Student: The target is a retrotransposon Copia-like N-terminal domain-containing protein from rosids, possibly just one domain of it: MGRIISLDGSNYHIWKGKMQDLLYVKELHVPVFEEKKPEDKTEDQWKLLHRQVCGLIRQWVDDNVRNHIENETDARSLWLKLEQM

The starting antibody Fv, numbered sequentially along each chain, is: VH: QVHLVQSGAEVKEPGSSVTVSCKASGGSISIHTFSWVRQAPGQGLEWMGGILPALGKVTSAQRFQGRVTFTADESTTTVYMDLSSLRSDDTAVYYCARRQVTYDFSDDGSTSYIYVSWGQGTLVTVSS VL: EIVMTQSPATLSLSSGERATLSCRASRSIKSDLAWYQQKPGQAPRLLIYDASNLATGFSARFAGSGSGTEFTLTISSLQSEDSAIYYCQQDYGIRKWTFGQGTKVEIK

A model of the two together, with the target as the first chain:
């Protein structure tokens, strides 16, 4: 995990695999991979979890990529936007 | 906008199996639920089951348990439905559908946006 | 298992009339109800999601309402292109869908 590379526009497939592993290990994968809020979370907890995951992902992208996703609060939208780039 | 393209029509003998493919272009498959829905001639829509590729999670409708398998290949952006032990009442058009959901958390509370893309359908005819 | 029941089976109306379609769930699905429009020879199209949200590409003549177990689709001024079969579908279960049997809407 200390070997996560930053997304620079040319390394998406390697970055994606490493980021998926990081999210799973930290148990922060649900906002990206599951479509519905878990029953044991409130709406406020769900919103916060999405923002936490977005913040984590943003730490592992280069500055030029980060500018396009800086204000995303929805982890699913952020993930999909990075796939499109 | 994702575009789902399904494999071509098939004519099958009773007792055989069929595989229907659904290739996503212009989008990904990993974090989206894919559902398979069939429609017999002149009949309504019947959900068969679905898959979430990233987590490998599969759900099958009870009436198809033991006969249906759902798989995904992220490298080709393709999902598959395999139906075995075919019988004449399995004659139908088989659809794949991709559910996409995103959220807007900038309002009070959370707002969801849902979009569902459908493949063109695949006619499977099981001869009697 | 959640059963979706639609009424009426067929709705024959004149152009310009208001169409009202009903959908009932066998138990509460909160607001996790979708409506689909299907024309002959075509795949279904998502029309309404989360009971009341109009999907992209449809006229504001379509409106959905309801929550819990009772849901309604209204077409405020029926036009010829609205002739189709309309299905309600519960989207409450994770990776589980159930469709109603459909309501056919026809123009006289």
């Amino acid at each position: 995990m200390g070997r996560i590379i930053s997304l620079d526009g040319s390394n998406y497939h390697i970055w994606k695999g490493k980021m998926q592993d990081l999210l799973y290990v930290k148990e922060l994968h649900v906002p990206v991979f599951e479509e519905k809020k878990p029953e044991d979370k409130t709406e406020d907890q769900w919103k916060l979890l999405h923002r936490q995951v977005c913040g984590l992902i943003r730490q592992w992208v280069d500055d030029n990529v980060r500018n396009h996703i800086e204000n995303e609060t929805d982890a699913r939208s952020l993930w999909l936007k990075l796939e499109q780039m | 906008q994702v575009h789902l393209v399904q494999s071509g029509a098939e004519v099958k003998e009773p007792g055989s199996s069929v595989t229907v493919s659904c290739k996503a272009s212009g989008g990904s498959i990993s974090i989206h639920t894919f559902s398979w829905v069939r429609q017999a001639p002149g009949q309504g829509l019947e959900w068969m089951g679905g898959i979430l590729p990233a987590l490998g999670k599969v759900t099958s409708a009870q009436r198809f348990q033991g006969r249906v398998t759902f798989t995904a290949d992220e490298s080709t952006t393709t999902v598959y439905m395999d139906l075995s032990s075919l019988r004449s009442d399995d004659t139908a058009v088989y659809y794949c559908a991709r559910r996409q959901v995103t959220y807007d958390f900038s309002d009070d509370g959370s707002t969801s946006y849902i979009y569902v893309s459908w493949g063109q359908g695949t006619l499977v005819t099981v001869s009697s | 298992e959640i059963v979706m029941t639609q009424s009426p089976a067929t709705l024959s109306l004149s152009s310009g009339e208001r169409a009202t379609l009903s959908c009932r769930a066998s138990r509460s699905i909160k607001s996790d109800l979708a409506w689909y429009q299907q024309k002959p020879g075509q795949a279904p199209r998502l029309l309404i999601y989360d009971a009341s949200n109009l999907a992209t590409g449809f006229s504001a003549r379509f409106a959905g309402s309801g929550s819990g177990t009772e849901f309604t689709l209204t077409i405020s001024s029926l036009q010829s292109e609205d002739s189709a079969i309309y299905y309600c579908q519960q989207d409450y279960g994770i990776r589980k869908w159930t469709f109603g049997q459909g309501t056919k809407v026809e123009i006289k």

Tutor: All structures and binding outcomes here are computed predictions, not measurements.

Student: The first step is VH S28T + VH Y103W. What do the original residues touch?

Tutor: VH S28 hydrogen-bonds to target E83. VH Y103 rests against target H50, D74 and R76, with hydrogen bonds involving the backbone at E35 and D74. With the edits, predicted binding is stronger, and this becomes the parent sequence. The threonine keeps its bond and also packs against E83, which VH S30 now bonds to as well. The tryptophan gives up E35 and R76 but reaches K36 and W46. Its broader ring may fill the site better, though either edit could be responsible.

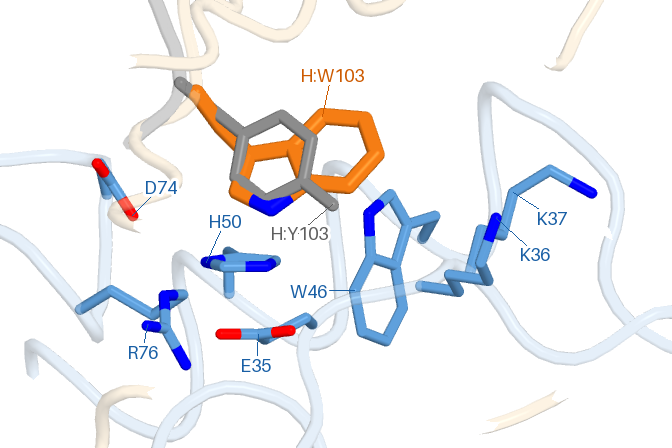
VH Y103W near target K36, W46, H50 and D74, with the old side chain in gray, the new one in orange and target residues in blue. Dashes in these pictures mark polar contacts in a single prediction; the description keeps to bonds found in a majority of the models.

Student: What about VH T102S + VH W103Y + VL R95Y?

Tutor: VH T102 grazes target D74 and S77, VH W103 sits as just described, and VL R95 forms a salt bridge with target E34. This variant comes out behind in the prediction. The serine changes little, the tyrosine at VH 103 regains the E35 backbone but loses K36, and VL Y95 offers E34 only a hydrogen bond. The smaller ring or the lost charge pair could explain it.

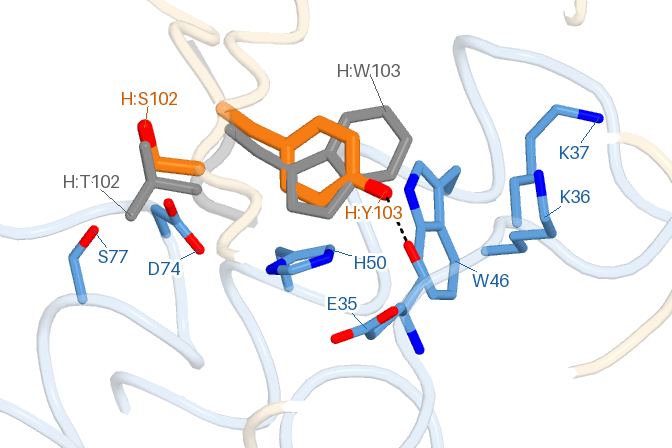
VH W103Y and VH T102S with target residues including E35, W46, D74 and S77.

Student: How does VH Q100R + VL K96R fare?

Tutor: Neither original residue makes a lasting contact with the target. Predicted affinity decreases sharply, and the antibody cannot be placed reliably. The contacts don't explain this; bulkier side chains might disturb the loops.

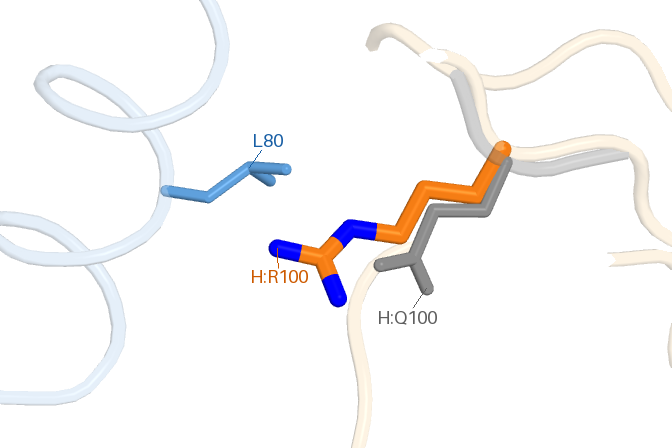
VH Q100R beside target L80.

Student: Next is VH A54I + VH R99G + VH V101I.

Tutor: VH A54 lies against target F33. VH R99 pairs with target E35, close to the like-charged K36, and VH V101 packs on E35 while making a backbone hydrogen bond with R76. The variant is a far poorer predicted binder, with no dependable pose. Glycine removes the charge facing E35 and may loosen CDR-H3, although the isoleucines could contribute.

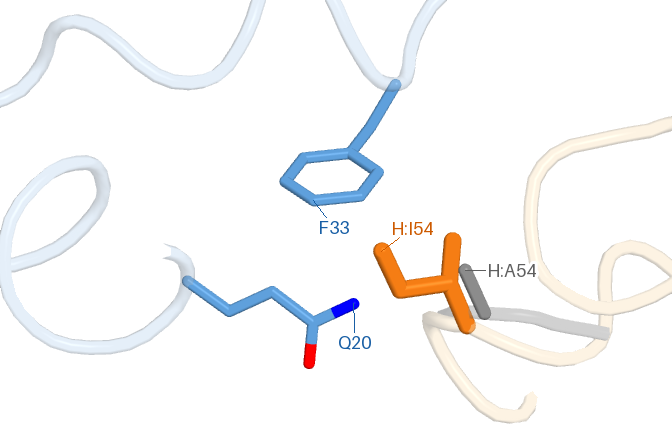
VH A54I near target Q20 and F33, with the variant overlaid on the parent's pose.

Student: And VH L55I + VL K30I + VL D91S?

Tutor: VH L55 touches target Y24 and F33, VL K30 pairs with target E39, and VL D91 has a backbone hydrogen bond with target K36. The predicted effect is negative. The packing and backbone bond survive, but the E39 salt bridge goes, along with VH K57's bridge to E34 and VH T33's backbone bond to E35. Losing polar links to this acidic target loop is the likely cost.

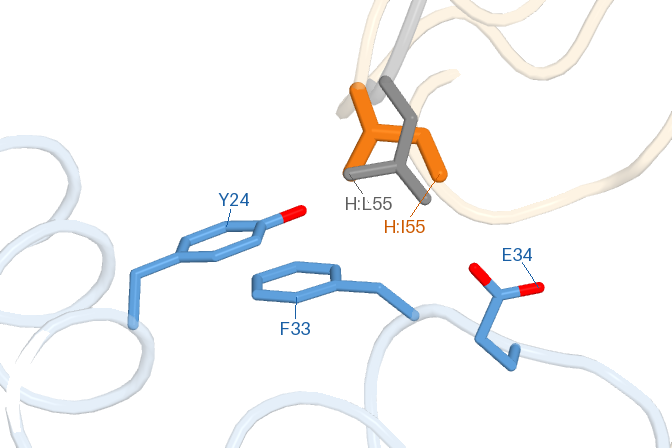
VH L55I with target Y24, F33 and E34.

Student: What happens with VH S30Y + VH W103Y + VL D32R?

Tutor: VH S30 bonds to target E83, VH W103 spans target K36, W46, H50 and D74, and VL D32 forms a salt bridge with K36. Predicted binding is much weaker, and no convincing complex emerges. I suspect the charge reversal most, since it would put arginine opposite lysine, but it isn't tested alone.

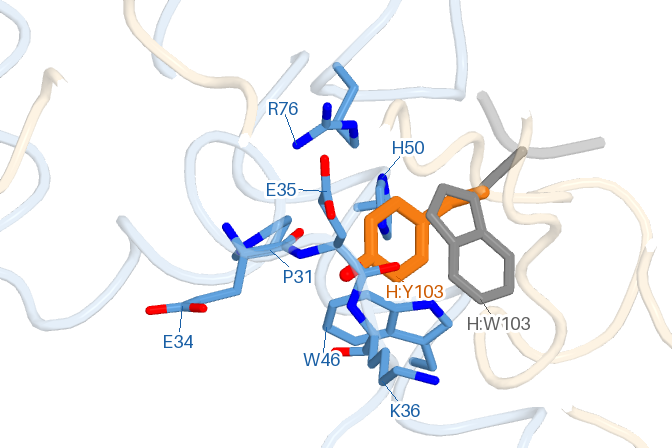
VH W103Y among target E35, K36, W46 and H50, with the variant superimposed on the parent's pose.

Student: Then comes VH L52K + VL S31D + VL I94D.

Tutor: VH L52 only brushes target F33, and the VL residues have no stable contacts. Predicted affinity increases, so this is the new parent sequence. The lysine bonds to the backbone of F33 and pairs with target E34, while VH K57 lets go of E34. VL D31 makes no steady contact, and VL D94 sits near the like-charged E34. The lysine therefore seems the likeliest source of the gain, bringing positive charge to an acidic patch.

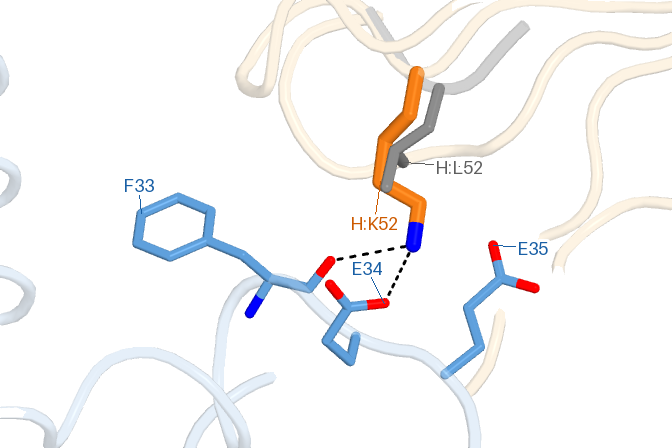
VH L52K beside target F33, E34 and E35.

Student: What of VH I31L + VH T33R + VH V101K?

Tutor: VH I31 nestles among target F33, R76, W79 and L80. VH T33 bonds to target E35, both by side chain and through backbone, and VH V101 contacts E35 and R76. The variant falls far behind in the prediction, without a reliable pose. Positive charge near E35 sounds attractive, but long side chains may not fit where compact ones sit, and the lysine could repel R76.

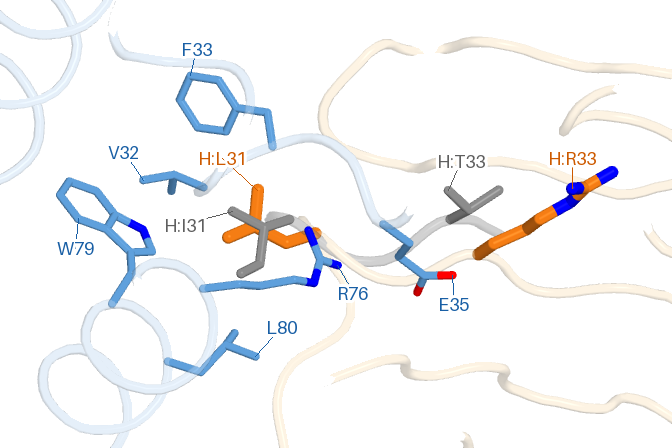
VH I31L and VH T33R with target F33, E35, R76, W79 and L80.

Student: How about VH Q100R + VH S106T + VH Y115E?

Tutor: VH Q100 now leans on target L80, VH S106 has a backbone hydrogen bond with target K47, and VH Y115 has no steady contact. This is a better predicted binder and becomes the parent sequence. The arginine only skims L80, the threonine keeps the K47 bond, and the glutamate finds no partner, so the contacts don't account for the gain. VH Q100R is tolerated here, which casts suspicion on VL K96R in the earlier step, although the background differs.

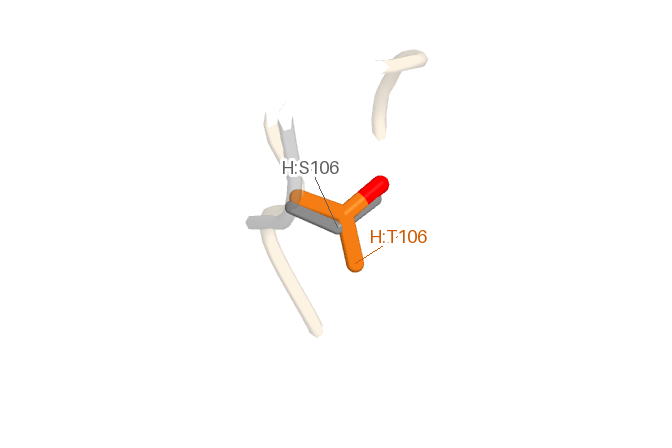
VH S106T, with no target residue near enough to be drawn.

Student: The next step is VH S30L + VH R99P + VL D91R.

Tutor: VH S30 bonds to target E83, VH R99 pairs with target E35, and VL D91 holds target K36 by a salt bridge and a backbone bond. The predicted effect is strongly negative, and the placement is uncertain. Each edit removes a polar partner; proline may also distort CDR-H3, and the new arginine would probably repel K36.

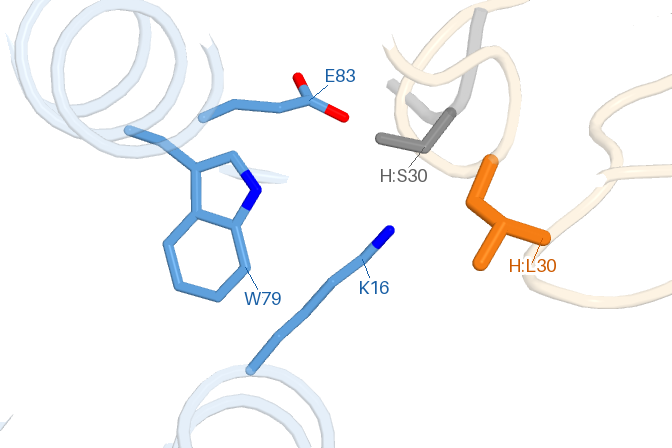
VH S30L near target K16, W79 and E83, with the variant overlaid on the parent's pose.

Student: And VH T33Y + VH K52R + VH T106V?

Tutor: VH T33 bonds to target E35, VH K52 to target F33 and E34, and VH T106 to target K47. Predicted affinity drops steeply, with no trustworthy pose. The other edits keep charge or shape, so tyrosine crowding E35 is a plausible cause. That would fit the earlier variant with arginine at VH 33, though neither isolates the position.

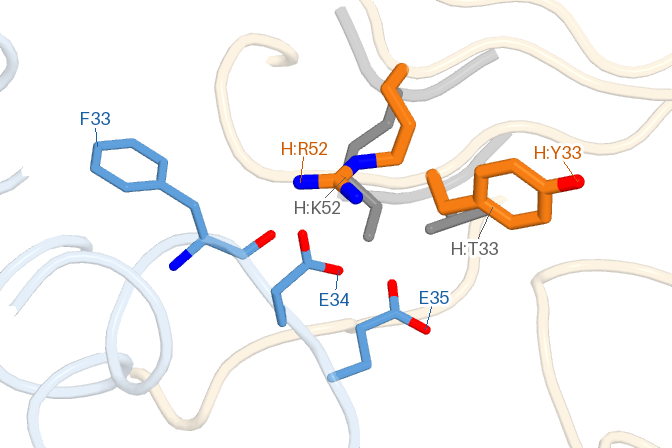
VH K52R and VH T33Y by target F33, E34 and E35, with the variant superimposed on the parent's pose.

Student: What does VH T102S + VH W103Y + VL D94N do?

Tutor: VH T102 packs against target S77, VH W103 occupies its usual site, and VL D94 lies near target E34. Predicted binding is far weaker. The serine hardly reaches S77, and the tyrosine bonds to the target's K37 backbone but stops packing on K36, H50 and D74. VL Y92 gains contact with E39, while VH S110's backbone bond to E43 and VL K30's bridge to E39 disappear. A looser CDR-H3 fit probably outweighs any relief from removing the charge near E34.

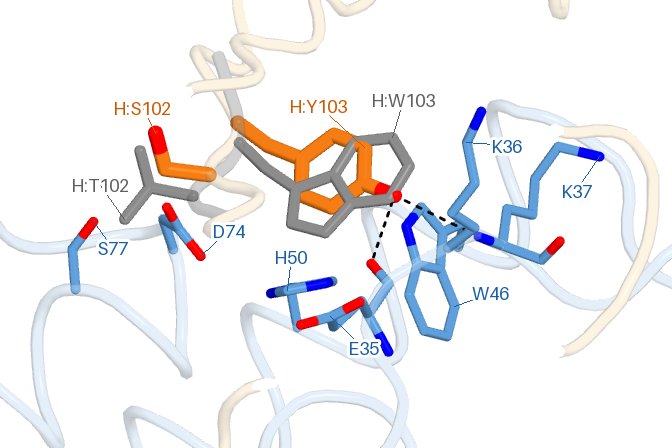
VH W103Y and VH T102S with target K36, K37, W46, H50, D74 and S77.

Student: What about VH I31E + VH T102S + VH W103Y?

Tutor: VH I31 sits among target F33, R76, W79 and L80, and the other residues are as before. This is a much poorer predicted binder, with no settled pose. Glutamate should suit that largely hydrophobic patch badly, but the other edits also appear in losing variants, so the blame may be shared.

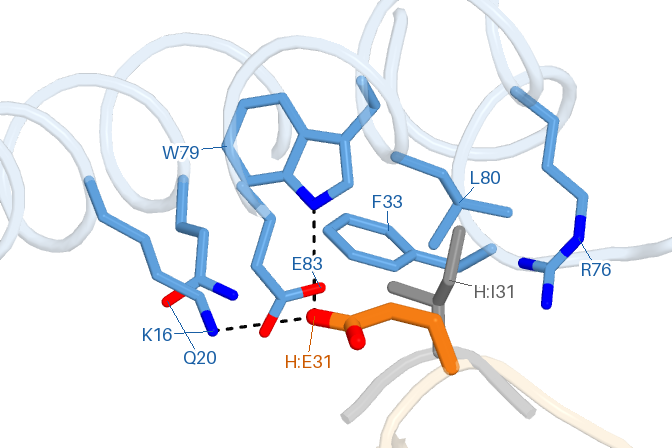
VH I31E with target residues including F33, R76, W79 and L80.

Student: Now VH F34I + VH A54L + VH Y113K?

Tutor: Of these, only VH A54 steadily touches the target, at F33. The variant comes out ahead in the prediction and becomes the parent sequence. The leucine covers target Q20 as well as F33, and the other new residues make no lasting contact. VH L55 leaves F33, VH S30 loses E83, and VL D94 is no longer close to E34. The leucine's longer reach may help, though indirect effects of the other edits are possible.

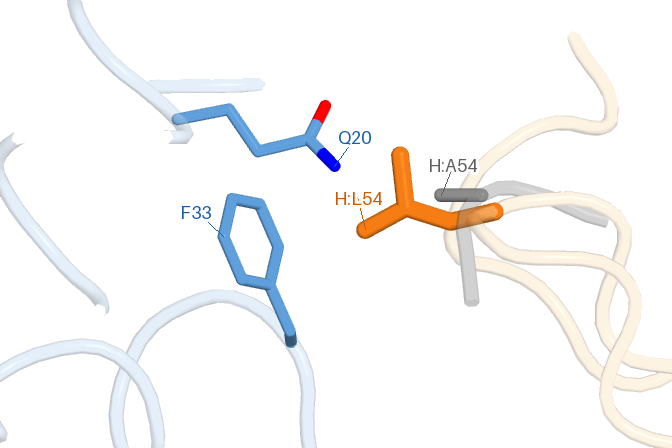
VH A54L beside target Q20 and F33.

Student: How does VH D107Y + VH S110E + VL D91E do?

Tutor: VH D107 pairs with target K47, VH S110 hydrogen-bonds to target E43, and VL D91 pairs with target K36. Predicted affinity decreases greatly. Both new VH residues lose steady contact, and VL E91 keeps just the backbone bond. VH L54 and L55 also slip off target Q20 and Y24. Lost salt bridges and a possible repulsion between the new VH glutamate and E43 would fit this result.

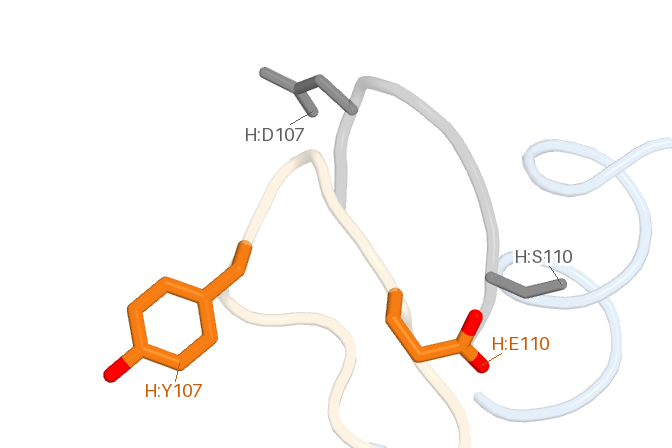
VH S110E and VH D107Y, with the parent overlaid on the new pose and no target residue near enough to be drawn.

Student: And VH H32Y + VH D107T + VL R95Y?

Tutor: VH H32 rests on target L80, VH D107 pairs with target K47, and VL R95 now has no stable contact. The prediction puts this variant far behind. VH Y32 keeps L80 and VL Y95 reaches target E34 and E35, but the threonine scarcely meets K47. Elsewhere, VH I31 loses target W79, VH L54 loses Q20, and VH E74 loses its bridge to K16. The missing charge at VH 107 may again matter.

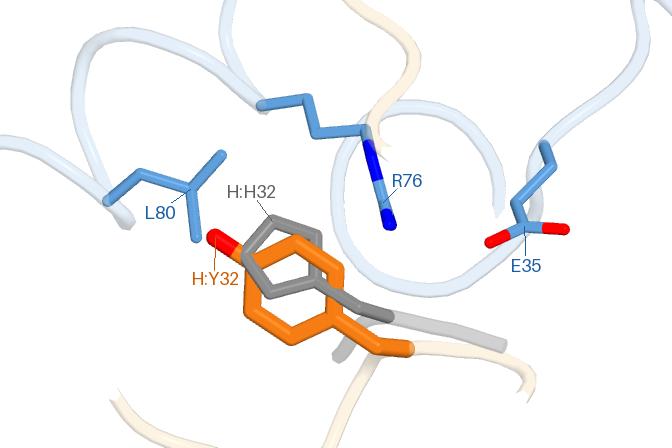
VH H32Y with target E35, R76 and L80.

Student: What about VH L54E + VH S110L + VL Y92W?

Tutor: VH L54 covers target Q20 and F33, VH S110 bonds to target E43, and VL Y92 grazes target E39. The predicted effect is strongly negative. The glutamate leaves F33 to bond with target K16 and Q20, while VH E74 loses K16. VH L110 packs on E43 and W46 without hydrogen bonding, and VL W92 just brushes K36. VH K52 shifts from E34 to E35, and VH D107 loses K47. The new contacts apparently fail to make up for those displaced.

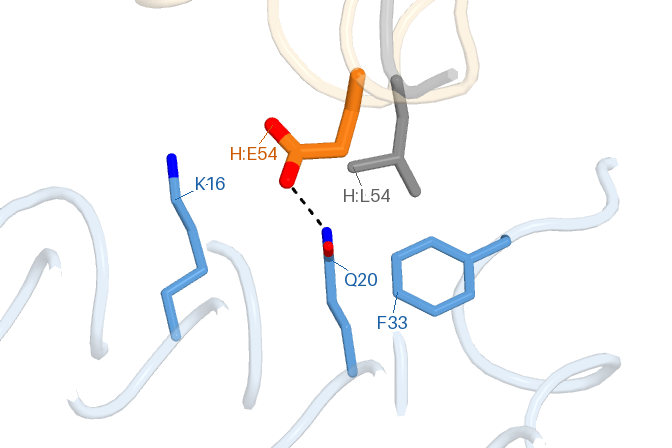
VH L54E near target K16, Q20 and F33.

Student: Which design is best overall?

Tutor: The parent sequence established by VH F34I + VH A54L + VH Y113K, which also carries VH S28T + VH L52K + VH Q100R + VH Y103W + VH S106T + VH Y115E + VL S31D + VL I94D. Its predicted binding is far stronger than the starting antibody's, and its interface is modelled with confidence.

Its sequence is: VH: QVHLVQSGAEVKEPGSSVTVSCKASGGTISIHTISWVRQAPGQGLEWMGGIKPLLGKVTSAQRFQGRVTFTADESTTTVYMDLSSLRSDDTAVYYCARRRVTWDFTDDGSTSKIEVSWGQGTLVTVSS VL: EIVMTQSPATLSLSSGERATLSCRASRSIKDDLAWYQQKPGQAPRLLIYDASNLATGFSARFAGSGSGTEFTLTISSLQSEDSAIYYCQQDYGDRKWTFGQGTKVEIK

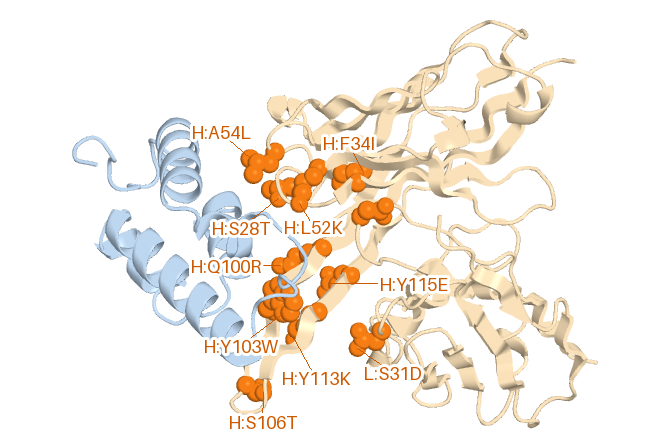
The whole final complex, with the target in pale blue, the antibody in pale orange and side chains that differ from the start as orange spheres.

Student: So what does this target want from a binder?

Tutor: The predictions favor hydrophobic packing surrounded by matched charges, though edits come in groups, so individual preferences are inferred. VH I31 fits the target's F33, W79 and L80 patch, with VH L54 on Q20 and F33 and VH L55 on Y24. Large aromatics, VH W103 and F105, cover target W46, H50 and D74.

The target's acidic E34, E35 and E39 are met by positive VH K52 and K57, VH R99 and VL K30, respectively. Its lysines call for acids: VL D32 and D91 for K36, VH D107 for K47, and VH E74 for K16. Small hydroxyl residues, VH T28, T33 and S110, suit target E83, E35 and E43.

The predictions argue against removing or reversing those charges, putting bulky residues at VH 33 or 110, placing acids at VH 31 or 54, and shrinking VH W103 to tyrosine.